The target is a WXG100 family type VII secretion target from Streptomyces.

Target sequence: MASRSFTLNEFRIELDRLHDTIGTVGGCTAAIEADIAAVKEAFRLAEAVWQSPSSATFSGLQREFSDHMDTLVTLLHEMKRRMKAAYDMYHEVETKNTKNFHK

Starting minibinder sequence: DEEIKRELVDILLEELSEYLEEDREAISSPENIARLLVTPDAPEAERREKLTERERYVGELEEKVSKTSDSAERIISILERLIEILESS

Structure prediction before any mutation:
Amino acid sequence: MASRSFTLNEFRIELDRLHDTIGTVGGCTAAIEADIAAVKEAFRLAEAVWQSPSSATFSGLQREFSDHMDTLVTLLHEMKRRMKAAYDMYHEVETKNTKNFHK
Amino acid sequence: DEEIKRELVDILLEELSEYLEEDREAISSPENIARLLVTPDAPEAERREKLTERERYVGELEEKVSKTSDSAERIISILERLIEILESS
């Protein structure tokens, strides 16, 4: 026996939960971006006073950190974009179903 | 002075390695969450399973963010200590 599809109310609840999840991922992304900015500033200040041949190793660490963090932020934004696209698609379906019932 | 600088750089290297490892795990987790989106036609058991899995991944992401913030604080502290040593010499 095939399982039933969502009721209209169950579908609205799932849309709300997806919306909350998008908000949580957005908050996590913002927190990580703030941490990245703070670490990059601390690296910049340390580099300004560091004057030795070992500065190439220090600069290498700074670049690796920055490149890796830029990749992470890009992936987090892509995940949020995919979730929002799904939300918009489900919301459009819900809107059409409600409109059809009332008309 | 030079011994202390080497020790701090070694600690910084260790913290950066740990930070990058946590970052790799976070990259994997966000993509997995996106794959757990529920379709409108999904059976009730599948909906419940995917919702539970999505909530678990979100909790893991929040925990990783907390660990990432702790690591960032340690890295900043090390860099601030280095600045103090360099400016006092």
């Amino acid at each position: 026996m095939a399982s039933r599809s969502f009721t209209l109310n169950e579908f609205r609840i799932e849309l709300d939960r997806l919306h909350d999840t998008i908000g949580t991922v957005g908050g996590c992304t913002a927190a990580i971006e703030a941490d990245i900015a703070a670490v990059k500033e601390a690296f910049r200040l340390a580099e300004a006073v560091w004057q030795s041949p070992s500065s190439a190793t220090f600069s290498g660490l700074q670049r690796e950190f920055s490149d890796h963090m830029d990749t992470l932020v890009t992936l987090l934004h892509e995940m949020k974009r995919r979730m929002k696209a799904a939300y918009d698609m489900y919301h459009e379906v819900e809107t059409k179903n409600t409109k059809n019932f009332h008309k | 002075d030079e011994e202390i600088k080497r020790e701090l750089v070694d600690i910084l290297l260790e913290e950066l390695s740990e930070y990058l490892e946590e970052d790799r795990e976070a990259i994997s987790s966000p993509e997995n969450i996106a794959r757990l989106l529920v379709t409108p036609d999904a059976p009730e058991a599948e909906r419940r399973e995917k919702l539970t899995e999505r909530e678990r991944y979100v909790g893991e992401l929040e925990e990783k963010v907390s660990k990432t913030s702790d690591s960032a604080e340690r890295i900043i502290s090390i860099l601030e200590r280095l600045i103090e040593i360099l400016e006092s010499s």

All structures and binding outcomes here are computed predictions that still await experimental testing.

## Design 1

The starting binder, the first incumbent, receives Leu13→Arg + Val38→Asn + Thr68→Ile. Leu13 rests on target Leu61, Val38 makes a backbone hydrogen bond to target Tyr90, and Thr68 grazes target Asp35.

The design ranks worse and is set aside. It cannot be placed reliably on the target. Putting a charge beside target Leu61 is a plausible cause, though the swaps are not separated.

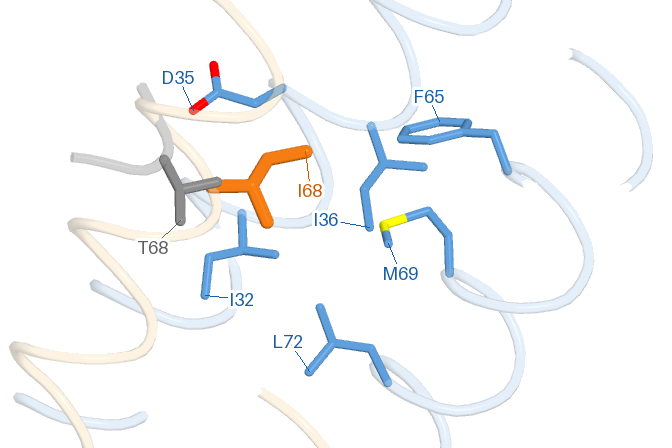
Binder Thr68→Ile, with the old side chain in gray, the new one in orange, and target residues including Ile32, Asp35 and Met69 in blue. Here and below, any dashes link polar atoms that lie close in one sampled model; the discussion ignores those that don't recur across predictions.

## Design 2

Val38→Asn + Arg54→Ile + Thr68→Ile repeats the swaps near target Tyr90 and Asp35, and replaces a second-helix arginine that lies against target Thr21.

This combination ranks better and becomes the incumbent. Ile68 meets target Met69, Ile54 brushes target Thr21 and Met83, and Asn38 has no lasting partner. Binder Leu51 also reaches target Leu18. A more hydrophobic second helix may suit this surface, but the difference from design 1 could come from keeping Leu13, adding Ile54, or both.

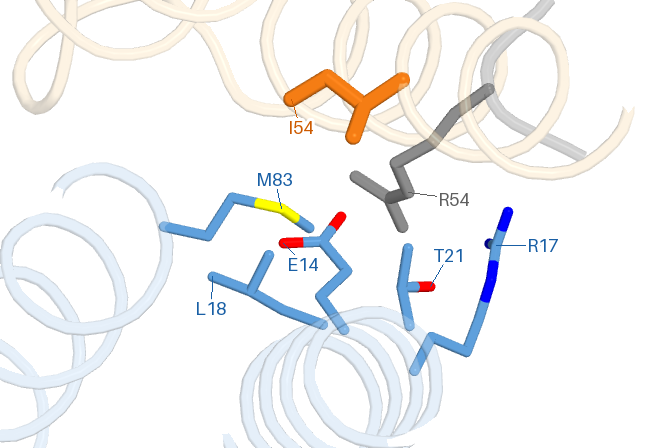
Binder Arg54→Ile beside target Leu18, Thr21 and Met83.

## Design 3

Next comes Val9→Leu + Asp23→Leu + Glu55→Ser. Val9 lightly touches target Thr57, Asp23 skims target His68 and Leu72, and Glu55 forms a salt bridge with target Arg17.

The result ranks far worse, so the incumbent stays. No dependable binding arrangement emerges. Serine cannot replace the charge pairing with target Arg17, which may contribute alongside the other swaps.

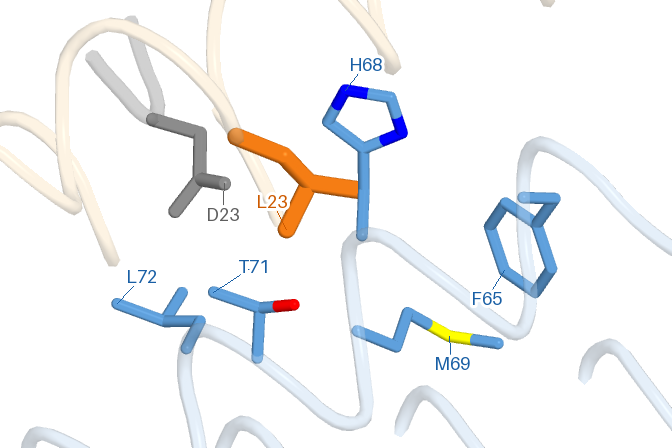
Binder Asp23→Leu near target His68, Met69 and Leu72.

## Design 4

Leu12→Met + Ile75→Leu exchanges a hydrophobic residue on each helix. Leu12 sits against target Leu61, while Ile75 only just reaches target Val39 and Phe43.

The ranking is about level, and neither swap is kept. Met12 makes no consistent contact, whereas Leu75 settles against target Phe65. Contacts gained and lost across the interface may roughly cancel.

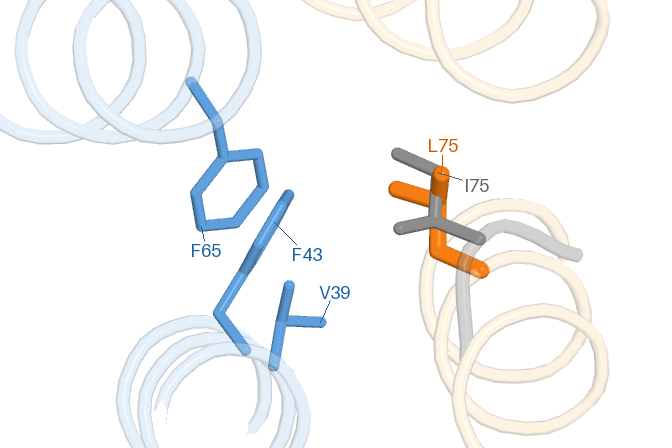
Binder Ile75→Leu with target Val39, Phe43 and Phe65.

## Design 5

Pro40→Phe + Glu55→Trp + Leu79→Phe introduces aromatic side chains. Pro40, in the loop between the helices, touches target Met89 and Tyr90. Glu55 pairs with target Arg17, and Leu79 nestles among target Ala42, Phe43, Ala46 and Phe58.

It ranks far worse and is dropped. With no trustworthy placement, the contacts offer no explanation. An altered loop, a missing salt bridge and crowding at binder position 79 are all possible.

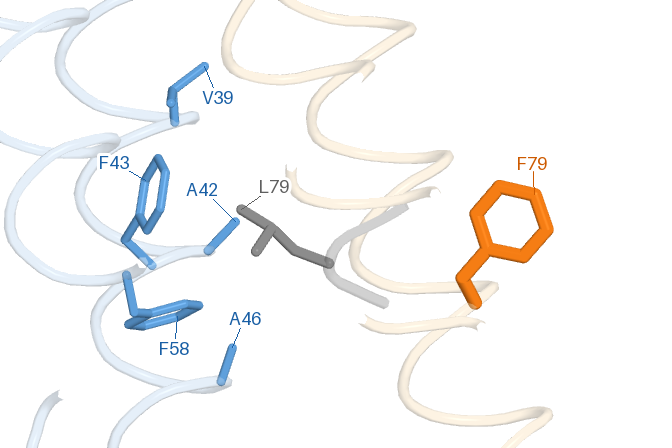
Binder Leu79→Phe, overlaid on the incumbent's pose, near target Ala42, Phe43, Ala46 and Phe58.

## Design 6

Both swaps in Leu16→Lys + Ala34→Leu fall on the first helix. Leu16 contacts target Leu61 and Phe65, and Ala34 touches target Arg82.

The pair ranks better and is carried forward. Lys16 keeps contact with target Leu61 and adds a salt bridge to target Glu64. Leu34 spreads across target Glu78, Met79 and Arg82, and binder Asn38 now hydrogen-bonds to that arginine. Lysine probably fits because its carbon chain covers a hydrophobic edge while its tip reaches an acid, and leucine fills space that alanine cannot. Either swap could account for the gain.

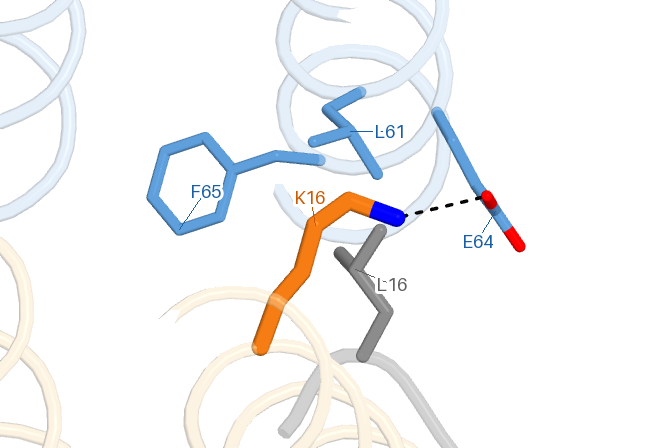
Binder Leu16→Lys beside target Leu61, Glu64 and Phe65.

## Design 7

Lys16→Asp + Leu37→Arg changes the lysine that contacts target Leu61 and Glu64, together with a leucine lying on target Arg82 and Met83.

Against the incumbent, this ranks far worse and is not retained. Asp16 still touches target Leu61 but puts a negative charge near target Glu64. Arg37 finds no stable partner, and binder Asn38 loses its hydrogen bond. Repulsion at both sites is a reasonable inference, since target Arg82 is also positive.

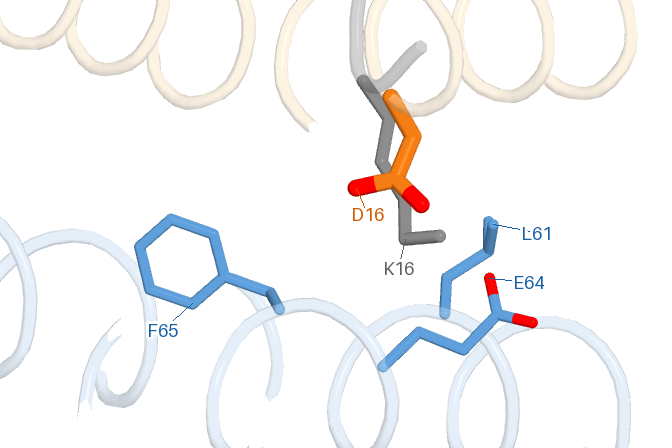
Binder Lys16→Asp beside target Leu61, Glu64 and Phe65.

## Design 8

The lone swap Ser69→Lys replaces a second-helix serine that hydrogen-bonds to target Asp35.

It ranks about the same, and serine stays. Lys69 lies against target Asp35 without forming a salt bridge. One modest interaction seems to substitute for another, so a nearby opposite charge is no guarantee of a predicted gain.

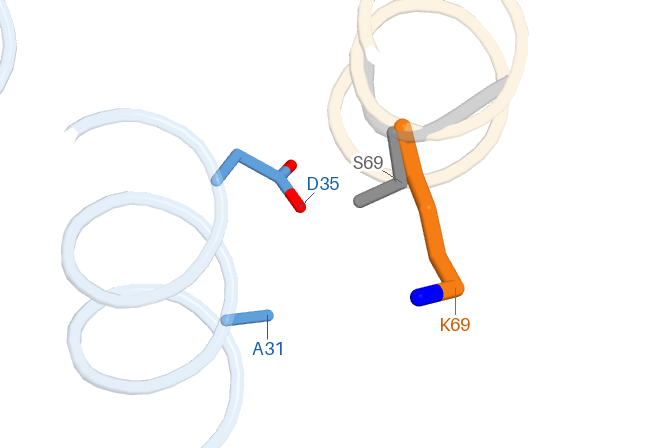
Binder Ser69→Lys with target Ala31 and Asp35.

## Design 9

In Ala26→Tyr + Ile27→Glu + Leu51→Lys, all the old residues face target leucines. Ala26 grazes target Leu72, Ile27 covers target Leu72 and Leu75, and Leu51 meets target Leu18 and Glu14.

The design ranks far worse, leaving the incumbent in place. The binder adopts a different pose in which none of the new residues holds a contact. Charging hydrophobic positions on both helices probably disfavors the original arrangement, and the tyrosine's bulk may add to this.

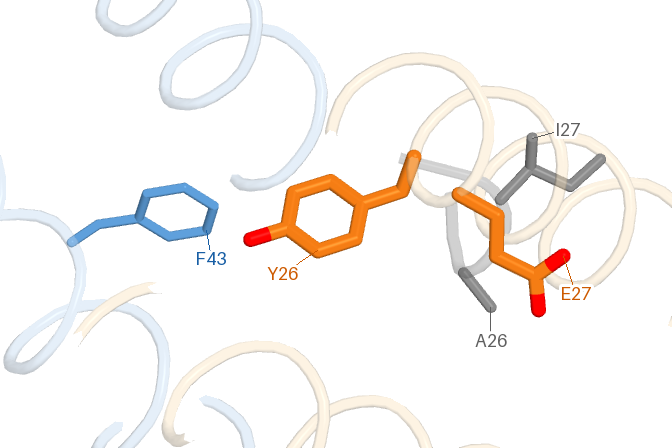
Binder Ala26→Tyr + Ile27→Glu, with the incumbent overlaid on the variant's pose and target Phe43 drawn.

## Design 10

Here the swaps are Ser29→Trp + Leu61→Lys. Ser29 has no regular contact with the target, while binder Leu61 touches target Cys28 and Leu76.

This one ranks worse and is discarded. Trp29 reaches target Cys28, Leu76 and Met79, and Lys61 lies along target Thr24 and Cys28. Farther away, binder Lys16 leaves target Leu61 and binder Asp23 leaves target Leu72. The tryptophan takes over the leucine's patch, perhaps at the cost of the overall fit, and the lysine's charge may be poorly accommodated.

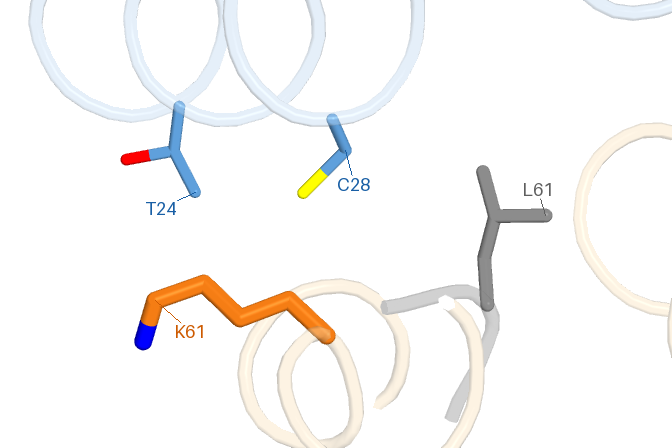
Binder Leu61→Lys near target Thr24 and Cys28, with the incumbent overlaid on the variant's pose.

## Design 11

Glu44→Arg + Arg48→His + Glu62→Val redistributes charge on the second helix. Glu44 sits close to the like-charged target Glu10 and Glu14, Arg48 forms a salt bridge with target Glu14, and Glu62 contacts target Thr24 and Cys28.

The rank is essentially unchanged, and the incumbent holds. Arg44 brushes target Phe11, His48 scarcely reaches target Glu14, and Val62 retains target Cys28. Relief from repulsion may be offset by the lost salt bridge.

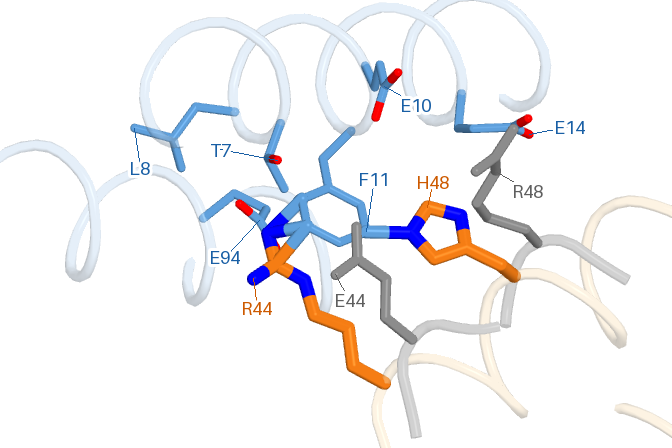
Binder Glu44→Arg + Arg48→His near target Glu10, Phe11 and Glu14.

## Design 12

Tyr19→Ala removes a first-helix ring that rests on target Phe65 and Met69.

The smaller residue ranks better, giving a new incumbent, and here the credit belongs to a single swap. Ala19 still touches target Phe65. Binder Ile68 regains target Met69, and binder Leu12 and Ile75 close on target Phe43, although binder Val9 and Leu82 lose target Trp50 and Phe58, respectively. The tyrosine may have been keeping neighboring side chains from seating closely.

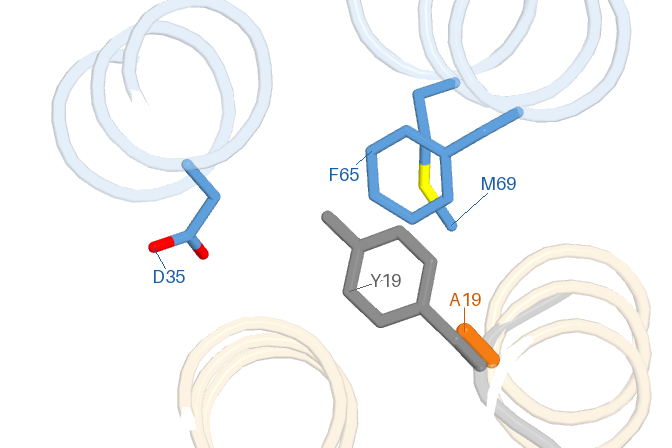
Binder Tyr19→Ala with target Asp35, Phe65 and Met69.

## Design 13

Glu62→Asp + Ser69→Thr + Leu79→Phe keeps each residue's broad chemistry but changes its size. Glu62 touches target Thr24 and Cys28, Ser69 hydrogen-bonds to target Asp35, and Leu79 fits against target Ala42, Phe43 and Ala46.

The set ranks far worse and goes no further. Asp62 barely reaches target Cys28, Thr69 preserves the hydrogen bond, and Phe79 keeps the leucine's partners while adding target Phe58. These contacts do not explain so large a drop. Phe79 also appears in design 5, which makes crowding a suspect, but neither design isolates it.

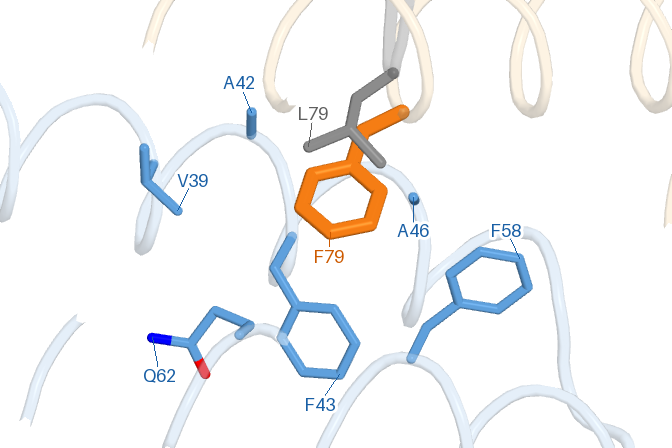
Binder Leu79→Phe among target Ala42, Phe43, Ala46 and Phe58.

## Design 14

The second helix now takes Arg47→Phe + Arg48→Asn + Val65→Phe. Arg47 lies on target Phe11 and Tyr90 and pairs with target Glu14. Arg48 bridges to target Glu10 and Glu14, and Val65 sits against target Cys28 and Ile32.

Ranking far worse, this design is also left behind. The binder is repositioned, with Phe47 at target Ala46, Trp50 and Phe58, and Phe65 at target Ile32, Leu72 and Leu76. Asn48 has no persistent partner. The arginines' salt bridges may help set the binder's orientation, though the added rings could also drive the move.

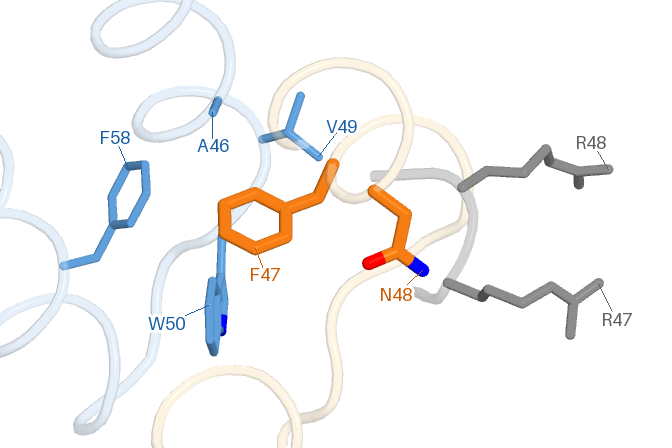
Binder Arg47→Phe + Arg48→Asn, with the incumbent overlaid on the variant's pose and target Ala46, Trp50 and Phe58 drawn.

## Design 15

Ile75→Val + Leu86→Phe shrinks one hydrophobic residue and enlarges another. Ile75 spans target Phe43 and Phe65, and Leu86 contacts target Val49 and Trp50.

The incumbent stays, as the pair ranks far worse. Val75 keeps target Phe43 but loses target Phe65, while Phe86 retains the leucine's partners. Binder Leu20 and Asp23 also lose target Glu64 and Met69, respectively. A gap at one site or excess bulk at the other may disturb the fit, although the contact changes look small for such a drop.

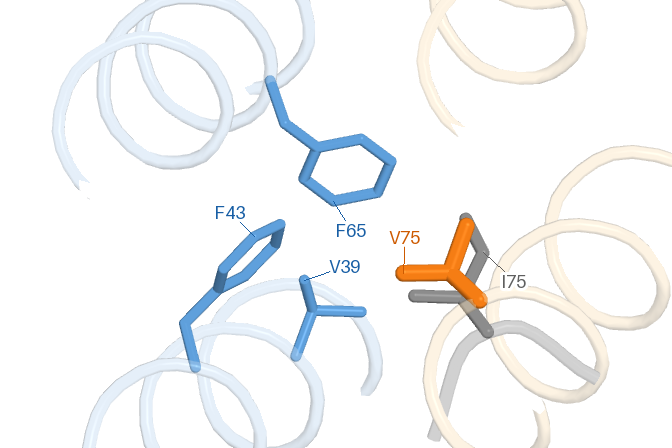
Binder Ile75→Val with target Val39, Phe43 and Phe65.

## Design 16

Leu37→Gly + Leu51→Tyr + Thr52→Tyr alters the helices on either side of the loop. Leu37 lies on target Arg82 and Met83, with a backbone hydrogen bond to the arginine. Leu51 touches target Glu14 and Leu18, and Thr52 hydrogen-bonds to target Arg17.

This variant ranks far worse and is not adopted. Its position on the target is uncertain. Glycine removes a hydrophobic side chain and may loosen the helix, while the tyrosines may be too large for their sites.

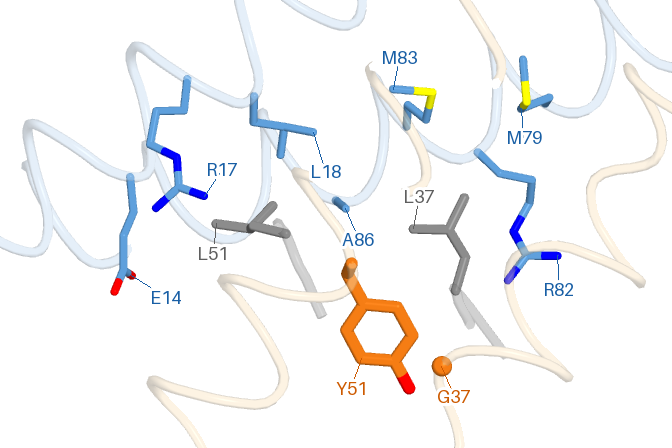
Binder Leu51→Tyr + Leu37→Gly, overlaid on the incumbent's pose, near target Glu14, Leu18, Arg82 and Met83.

## What the predictions favor

Design 12 is the best overall. It ranks far better than the start, has a confidently predicted interface, and carries Leu16→Lys + Tyr19→Ala + Ala34→Leu + Val38→Asn + Arg54→Ile + Thr68→Ile.

Final sequence: DEEIKRELVDILLEEKSEALEEDREAISSPENILRLLNTPDAPEAERREKLTEIERYVGELEEKVSKISDSAERIISILERLIEILESS

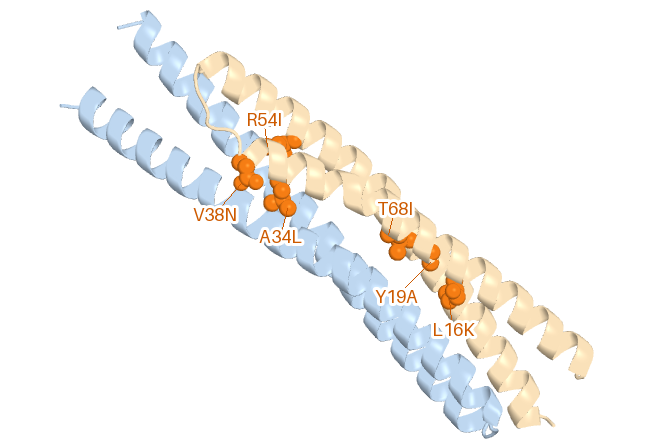
The whole final complex, with the target in pale blue, the binder in pale orange, and side chains that differ from the start as orange spheres.

The predictions favor a long hydrophobic face of moderately sized side chains on both binder helices. On the first, Leu12 and Leu13 cover target Phe43, Phe58 and Leu61, Ile27 meets target Leu72 and Leu75, and Leu34 and Leu37 cover target Met79, Arg82 and Met83. On the second, Leu51, Leu61, Val65, Ile68, Ile75, Leu79 and Leu86 form a strip running from target Leu18 to Trp50. The clearest single preference is alanine over tyrosine at binder position 19, opposite target Phe65.

Around that face, the favored designs match the target's charges: binder Lys16 with target Glu64, binder Arg47 and Arg48 with the target's Glu10 and Glu14 patch, and binder Glu55 with target Arg17. Binder position 69 accepts serine or lysine beside target Asp35.

The cautions are less certain because they come from grouped swaps. The predictions disfavor designs with a charge at binder positions 13, 27, 37, 51 or 61, an acid at 16, or aromatic bulk at 51, 65, 79 or 86. They also disfavor those that shorten Leu37 or Ile75, replace Glu55, or remove Arg47 and Arg48 together.